Mutations in a nanobody against 7-methyl-GTP pyrophosphatase

The target is 7-methyl-GTP pyrophosphatase from Pseudomonas aeruginosa: MPDLILASSSPYRRELLTRLRLPFESASPDIDESHRAGESAEELVRRLSASKAEALAGRYPQHLVIGSDQVAVLDGNILGKPHTPERAIQQLRDASGKSVTFLTGLALLNSASRRIQVACVPFTVHFRHLDESRIRRYVEAERPLDCAGSFKAEGLGVSLFRSTEGEDATSLVGLPLIRLVDMLLEEGVEIP

The starting nanobody, numbered sequentially like the target, is: QVQLVESGGGLVQAGDSLRLSCAASGRTFSSYIMGWFRQALGKEREFVAVIAFSGGVSYYTDSVKGRFTISRDNAKNTVYLQMNSLKPEDTAVYYCARVAVNTVVGPGTRIEVDYWGQGTQVTVSS

The two are predicted to dock like this:
Amino acid sequence: MPDLILASSSPYRRELLTRLRLPFESASPDIDESHRAGESAEELVRRLSASKAEALAGRYPQHLVIGSDQVAVLDGNILGKPHTPERAIQQLRDASGKSVTFLTGLALLNSASRRIQVACVPFTVHFRHLDESRIRRYVEAERPLDCAGSFKAEGLGVSLFRSTEGEDATSLVGLPLIRLVDMLLEEGVEIP
Amino acid sequence: QVQLVESGGGLVQAGDSLRLSCAASGRTFSSYIMGWFRQALGKEREFVAVIAFSGGVSYYTDSVKGRFTISRDNAKNTVYLQMNSLKPEDTAVYYCARVAVNTVVGPGTRIEVDYWGQGTQVTVSS
């Protein structure tokens, strides 16, 4: 089995990957993550996930390299981080009664064989109707200012959802483990 | 709708070089694996080279390794094939291709293509 590399500096993705109980190392890719004009959200996350793995192929030439990237989409628009309470409140006003879809790209590159697999895994949260006071209380309590879409699904943010929809809740967190297992099995890695 | 337009083909002598270009129109091609295939008269179309999203990974059929180099310029939505030390057996129509989503690309795999270019003729005389 080739050694496994997570091409990410995200502690959340690293924690998720430990659930598979395979030894791995992490390394930060250095790529331009900017969105290109005319690029769909799905195209963006596939490209960035693959590009993160590709960036490490030379440094890790006998490895399985995992790349991932995620965006949140509301009404066809990619949501950014709000950075301020006022912007966080506005993002939640916009999401009230609507659905936000998280698109998580996943790539697995075998750097020795040059085989690459790329996928995009959706996961949708359906928001309750949120009045102004509820939004303000949430933002003050959790302060989700560095979170795209202005909520933390693993924290108090679940109180804002009516329901969720998707095949793999780990994709919402940032690394689609079910799809990653499929990709690893394709490369001959036994799990469990 | 995606269109792929090849250019740079022609008639050359053995040992010469040519550079093929493929311009993609309509949509951002940087979000796809791109490739070159070729078809000699009376033969099936065969894989030549592919290049991954950022250009950091590429793969070649054995007969062209060391002679051909695939590259891409994502800002111009263009993929290139630099063909050096051309041989008469390289004579073929060369097709630019966009590799289908969710295709495993590499040794022992069948590369699925969702869009083909029109093709450009390369003829290498001895």
């Amino acid at each position: 089995m080739p050694d496994l590399i997570l091409a990410s500096s995200s502690p959340y993705r690293r924690e998720l990957l430990t659930r598979l109980r395979l030894p791995f190392e992490s390394a930060s890719p250095d790529i331009d993550e900017s969105h290109r004009a005319g690029e769909s959200a799905e195209e963006l996350v596939r490209r960035l996930s693959a590009s993160k793995a590709e960036a490490l192929a030379g440094r890790y030439p006998q490895h399985l390299v995992i790349g991932s990237d995620q965006v949140a989409v509301l009404d066809g628009n990619i949501l950014g981080k709000p950075h301020t309470p006022e912007r966080a409140i506005q993002q939640l006003r916009d999401a009230s009664g609507k659905s936000v879809t998280f698109l998580t790209g996943l790539a697995l590159l075998n750097s020795a064989s040059r085989r690459i697999q790329v996928a995009c895994v959706p996961f949708t949260v359906h928001f309750r109707h949120l009045d102004e006071s509820r939004i303000r209380r949430y933002v003050e309590a959790e302060r989700p200012l560095d979170c795209a879409g202005s909520f933390k699904a693993e924290g108090l943010g679940v109180s804002l959802f009516r329901s969720t929809e998707g095949e793999d809740a780990t994709s919402l967190v940032g690394l689609p483990l079910i799809r990653l297992v499929d990709m690893l099995l394709e490369e001959g890695v036994e799990i469990p | 709708q995606v269109q792929l337009v090849e250019s740079g083909g022609g008639l050359v002598q053995a040992g010469d070089s040519l550079r093929l270009s493929c311009a993609a129109s309509g949509r951002t091609f940087s979000s796809y694996i791109m490739g070159w295939f070729r078809q000699a008269l009376g033969k099936e179309r065969e894989f030549v080279a592919v290049i991954a999203f950022s250009g950091g990974v590429s793969y070649y059929t054995d007969s062209v390794k060391g002679r051909f180099t695939i590259s891409r310029d994502n800002a111009k939505n263009t993929v290139y094939l630099q063909m050096n030390s051309l041989k008469p057996e390289d004579t073929a129509v060369y097709y630019c291709a966009r590799v289908a989503v969710n295709t495993v690309v590499g040794p022992g795999t069948r590369i699925e293509v969702d869009y083909w270019g029109q093709g450009t003729q390369v003829t290498v005389s001895s």

All structures and outcomes here are computer predictions, untested by experiment.

1. As a result of mutating the binder's threonine 28 to asparagine, phenylalanine 53 to leucine and asparagine 102 to serine, predicted affinity falls sharply. No reliable bound structure emerges. Thr28 and Asn102 only graze the target, whereas Phe53 in CDR2 rests against its Arg47, Ala50 and Val118. Losing that broad ring is a plausible cause, though not an isolated one.

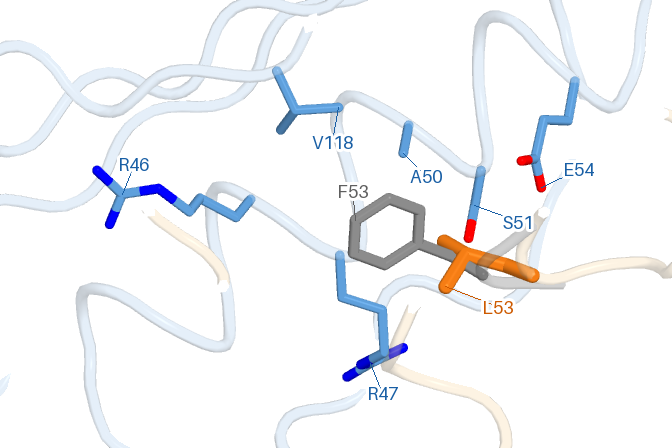
Phenylalanine 53 to leucine near the target's Arg47, Ala50 and Val118, with the old side chain gray, the new one orange and target residues blue. These views use one predicted model apiece and draw its polar contacts as dashes; the text follows the consensus of the predictions, so the two can differ.

2. With phenylalanine 53 to lysine, valine 57 to arginine and proline 107 to aspartate in place, the binder appears to bind far more weakly than the starting design. Its position becomes uncertain. Three nonpolar packing residues acquire charges, and Lys53 and Arg57 may be repelled by the target's Arg47 and Arg114, which their predecessors touch.

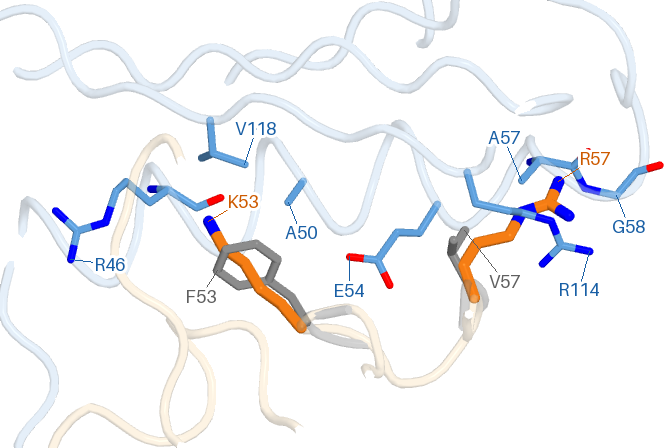
Phenylalanine 53 to lysine and valine 57 to arginine, overlaid on the earlier pose near the target's Ala50, Glu54 and Arg114.

3. Assessed together, valine 57 to alanine and serine 58 to asparagine in CDR2 leave predicted binding far below that of the starting design. The complex cannot be modelled with confidence. Val57 lies against the target's Leu109 and Arg114, and alanine may be too short to cover them. Replacing Ser58 could also disturb its backbone hydrogen bond with Arg114.

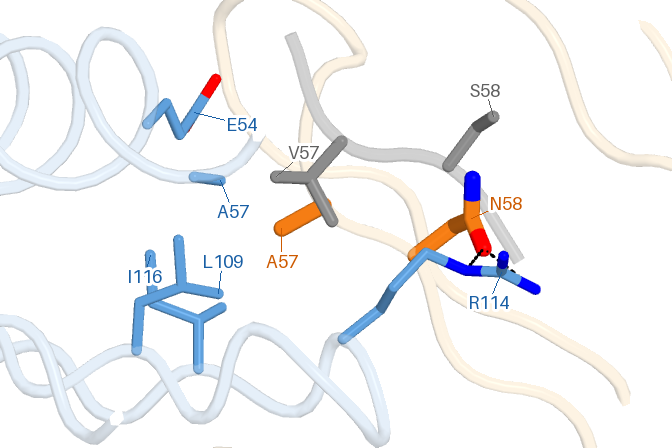
Valine 57 to alanine and serine 58 to asparagine near the target's Leu109, Arg114 and Ile116.

4. For arginine 27 to tyrosine, tyrosine 32 to glutamate and proline 107 to tyrosine, the verdict is likely much worse binding. No convincing pose is found. Tyr32 in CDR1 packs and hydrogen-bonds with the target's Glu43, so a glutamate here would probably face a like charge. Losing Pro107, which meets the target's Ser113 and Arg115, may also loosen CDR3.

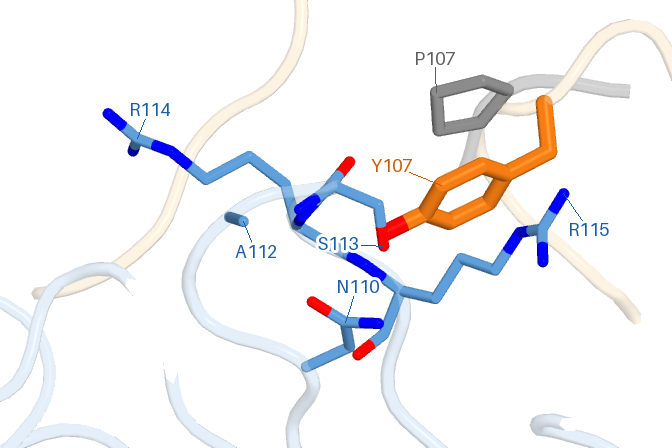
Proline 107 to tyrosine, overlaid on the earlier pose beside the target's Ser113, Arg114 and Arg115.

5. The variant with serine 31 to arginine and threonine 109 to tyrosine should bind far less tightly than the starting design. It finds no dependable placement. The binder's Ser31 hydrogen-bonds to the target's Glu39 and nestles against Glu43 and Arg47. Arginine might suit those acids but be too large for the space, and the bulky Tyr109 may share the blame.

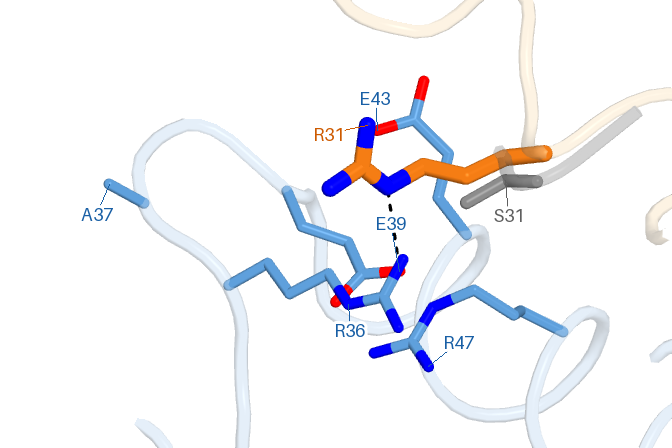
Serine 31 to arginine among the target's Arg36, Glu39, Glu43 and Arg47.

6. If you mutate alanine 52 to methionine, serine 58 to aspartate and arginine 110 to proline, predicted binding goes up. Met52 keeps alanine's contact with the target's Glu54 and extends to the hydrophobic Ile116. Asp58 retains the backbone hydrogen bond with the target's Arg114 and adds a salt bridge to it. Position 110 has no consistent contact before or after. The gains in CDR2 seem to outweigh the loss of Val57's contact with the target's Leu109 and Pro107's bond to its Arg115. All three mutations are carried forward.

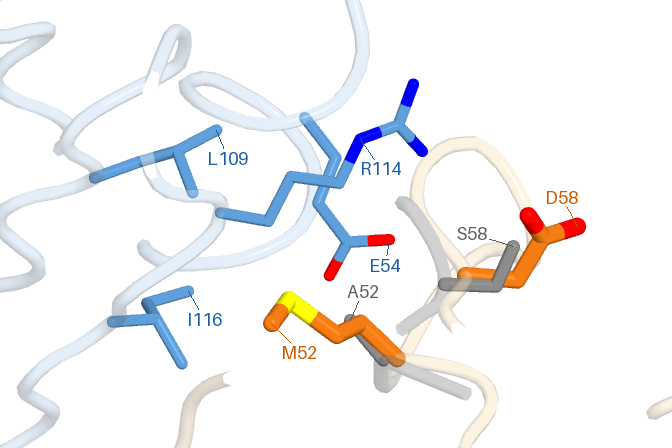
Alanine 52 to methionine and serine 58 to aspartate with the target's Glu54, Arg114 and Ile116.

7. As a result of mutating glycine 56 to leucine and valine 101 to lysine, computed affinity increases again. Like valine, Lys101 in CDR3 lies against the target's Arg46, but its long chain also delivers a positive charge to Glu42, forming a salt bridge. Leu56 merely brushes the target's Glu54 and Ala55, so the bridge is the likelier explanation. Both mutations are kept.

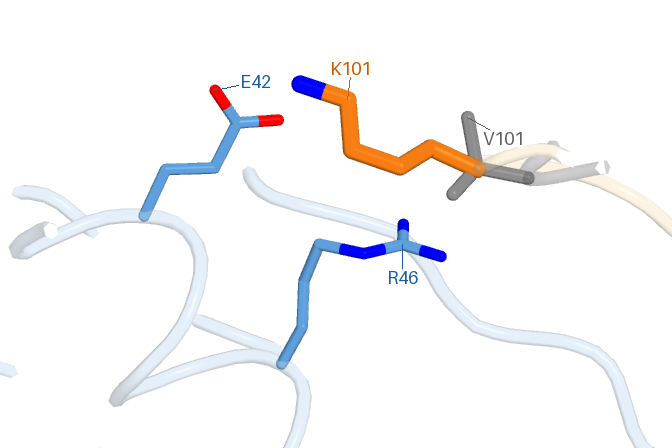
Valine 101 to lysine with the target's Glu42 and Arg46.

8. With valine 99 to leucine and threonine 109 to aspartate in place, the binder appears to outbind the best design so far. Asp109 turns a glancing contact with the target's Arg115 into a salt bridge, while position 99 still has no lasting contact. Elsewhere in CDR3, Thr103 gains a backbone-to-backbone hydrogen bond with the target's Val118, and Asn102's bond to its Arg46 switches to a backbone one. The loop may be better seated as a whole, and both mutations stay.

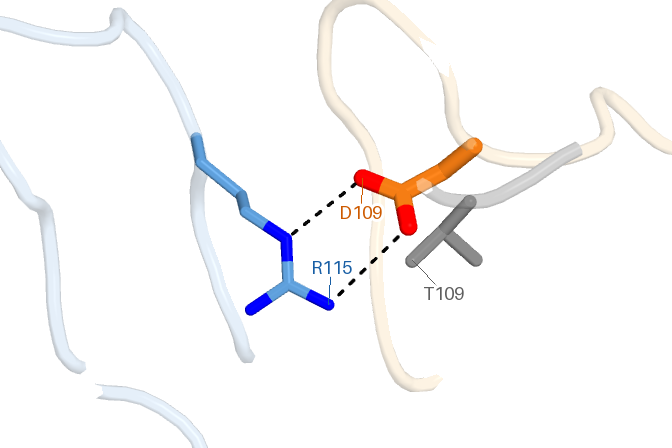
Threonine 109 to aspartate beside the target's Arg115.

9. Assessed as a set, tyrosine 32 to phenylalanine, glycine 55 to glutamate and glycine 106 to serine are predicted to bind far worse than the step 8 design. The binding mode is unresolved. Phenylalanine lacks the hydroxyl that tyrosine can offer the target's Glu43, and Glu55 would put an acid near its Glu54. Both glycines make only marginal contact, but may permit tight turns in their loops.

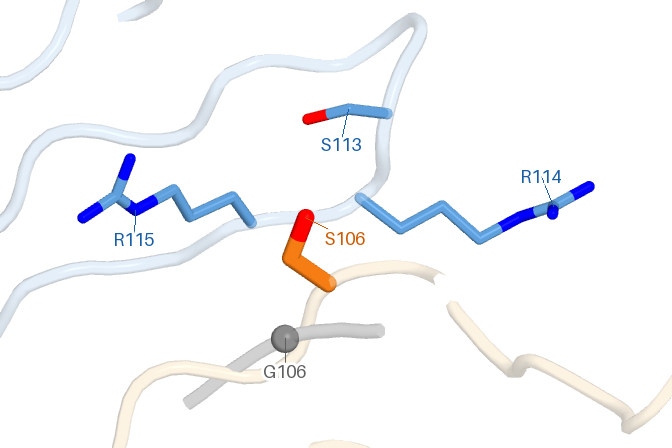
Glycine 106 to serine near the target's Ser113, Arg114 and Arg115.

10. For aspartate 58 to threonine, asparagine 102 to aspartate and threonine 103 to arginine, the verdict is likely worse binding. Thr58 keeps the backbone bond with the target's Arg114 but loses the salt bridge. Asp102 trades a backbone bond with the target's Arg46 for a salt bridge, and Arg103 gives up the backbone pairing with Val118. Packing also shifts around the binder's Phe53, Val57 and Val104. The new ion pair apparently does not repay these losses.

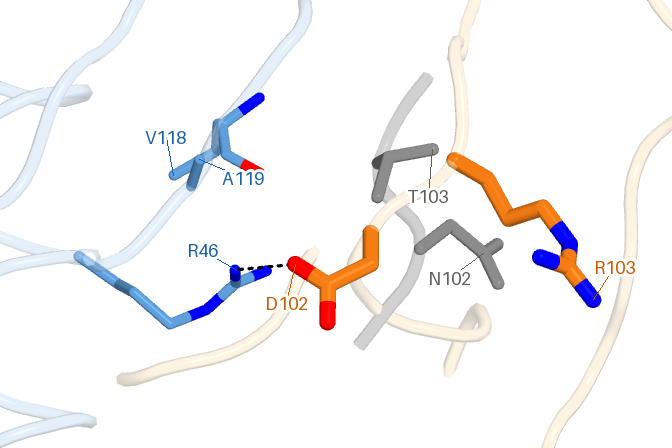
Asparagine 102 to aspartate and threonine 103 to arginine near the target's Arg46, Val118 and Ala119.

11. The variant with serine 30 to glycine, glycine 55 to valine and glycine 106 to isoleucine should bind far less tightly than the best design so far. No trustworthy complex results. Removing Ser30's side chain probably forfeits its hydrogen bond to the target's Arg36, and the branched residues may strain the two glycine-containing loops.

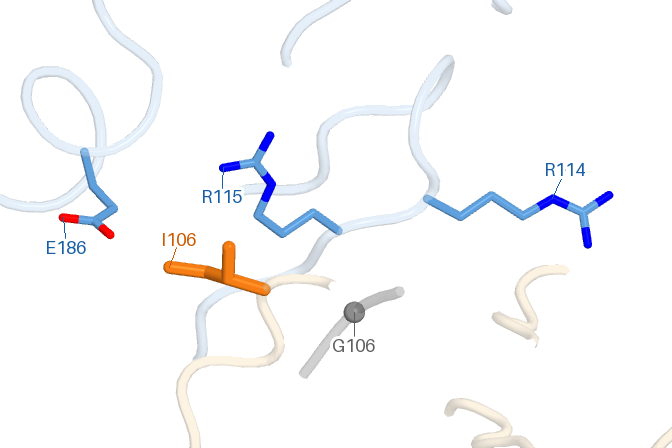
Glycine 106 to isoleucine near the target's Arg114, Arg115 and Glu186.

12. If you mutate isoleucine 33 to arginine, aspartate 58 to tyrosine and aspartate 109 to tyrosine, predicted binding drops steeply. The pose is left in doubt. Neutral tyrosines cannot replace the salt bridges to the target's Arg114 and Arg115, and Arg33 would bring a charge near its nonpolar Ile116. Either could account for the decline.

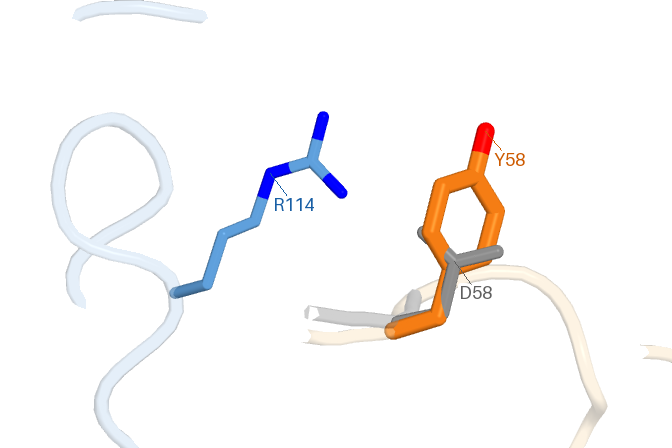
Aspartate 58 to tyrosine, overlaid on the earlier pose beside the target's Arg114.

13. As a result of mutating serine 31 to asparagine and threonine 103 to tyrosine, modelled affinity decreases greatly. The binder has no well-defined position. As in step 5, a larger residue at 31 may crowd the target's Glu39 and Glu43. As in step 10, a large residue at 103 may upset the backbone pairing with its Val118.

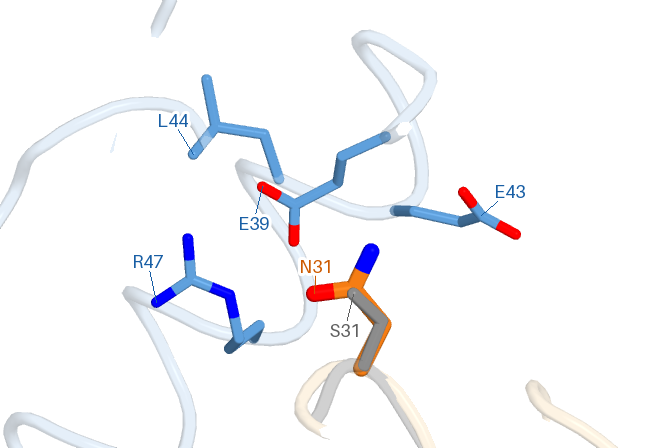
Serine 31 to asparagine, overlaid on the earlier pose near the target's Glu39, Glu43 and Arg47.

14. With phenylalanine 53 to tyrosine, valine 104 to tryptophan and valine 105 to methionine in place, the binder is predicted to fall far short of the best design so far. Tyr53 preserves phenylalanine's contacts, so the trouble seems to lie in CDR3. The backbone pairing with the target's Ile116 passes from position 105 to Trp104, and Met105 instead meets its Arg115, Gln117 and Glu186. Asn102, Thr103 and Asp109 lose their bonds to the target, suggesting that the bulkier residues push the loop out of register.

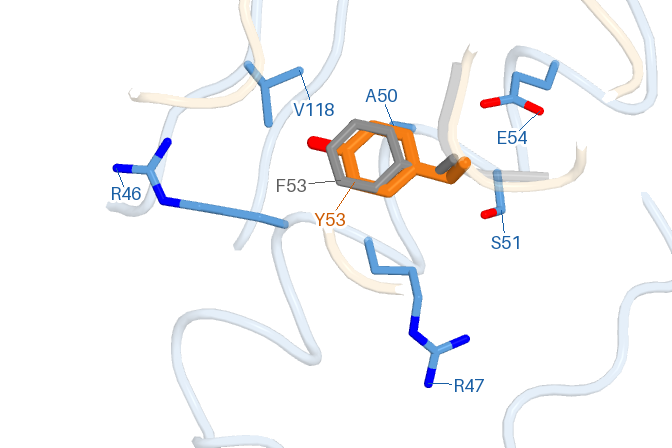
Phenylalanine 53 to tyrosine near the target's Arg47, Ala50 and Glu54.

15. Assessed as a pair, glycine 55 to tyrosine and glycine 106 to valine give far weaker predicted binding than the best design so far. No credible pose is obtained. The glycines' faint contacts with the target's Glu54, Arg114 and Arg115 do not explain this. At least one probably needs glycine's small size or flexibility, but they change together in steps 9 and 11 too, so their roles cannot be separated.

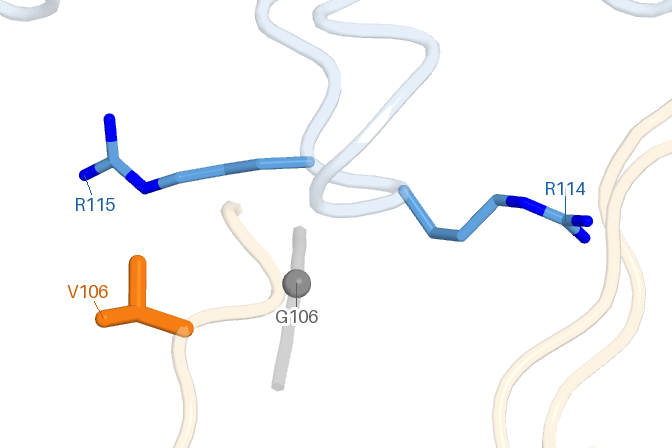
Glycine 106 to valine, overlaid on the earlier pose beside the target's Arg114 and Arg115.

16. For serine 31 to asparagine, tyrosine 32 to lysine and phenylalanine 53 to aspartate, the verdict is likely much worse binding. The complex is again uncertain. Lysine could in principle pair with the target's Glu43, and aspartate with its Arg47, but neither supplies a ring for packing. Enlarging Ser31 may compound the loss.

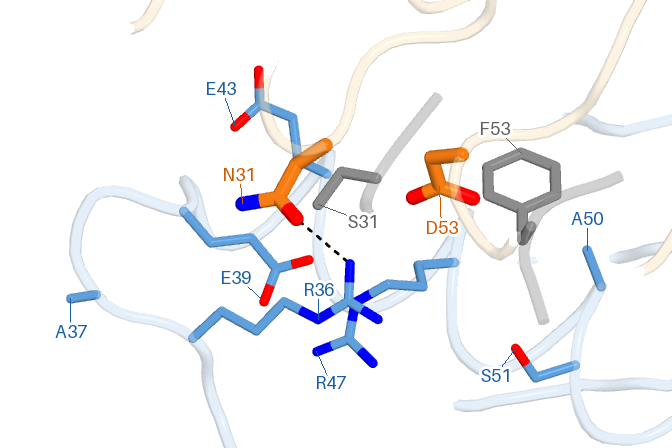
Phenylalanine 53 to aspartate and serine 31 to asparagine near the target's Glu39, Glu43, Arg47 and Ala50.

The best design overall is that of step 8, which combines the mutations of steps 6, 7 and 8. It has a confidently modelled interface and is predicted to bind far better than the starting nanobody.

Its sequence is: QVQLVESGGGLVQAGDSLRLSCAASGRTFSSYIMGWFRQALGKEREFVAVIMFSGLVDYYTDSVKGRFTISRDNAKNTVYLQMNSLKPEDTAVYYCARLAKNTVVGPGDPIEVDYWGQGTQVTVSS

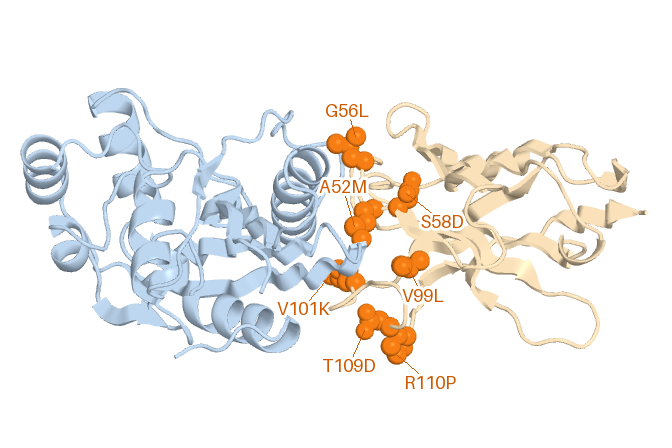
The final complex, with the target pale blue, the binder pale orange and side chains that differ from the start as orange spheres.

The predictions favor a binder that adds complementary charges while preserving its packing and loop shapes. Aspartates at binder positions 58 and 109 pair with the target's Arg114 and Arg115, and lysine at 101 pairs with its Glu42. In CDR2, an aromatic ring at 53 covers the target's Arg47 and Ala50, Ser54 hydrogen-bonds to Glu54, and nonpolar Met52 and Val57 lie against Leu109, with Met52 also reaching Ile116. In CDR1, small polar Ser30 and Ser31 and the phenol of Tyr32 bond to the target's Arg36, Glu39 and Glu43, respectively. In CDR3, compact residues at 103 to 105 suit backbone pairing with the target's Ile116 and Val118.

The same predictions argue against enlarging binder positions 31 and 103 to 105, exchanging the rings at 32 and 53 for charges, removing the paired aspartates, or replacing both Gly55 and Gly106. Because every step changes several residues, each of these preferences remains an inference.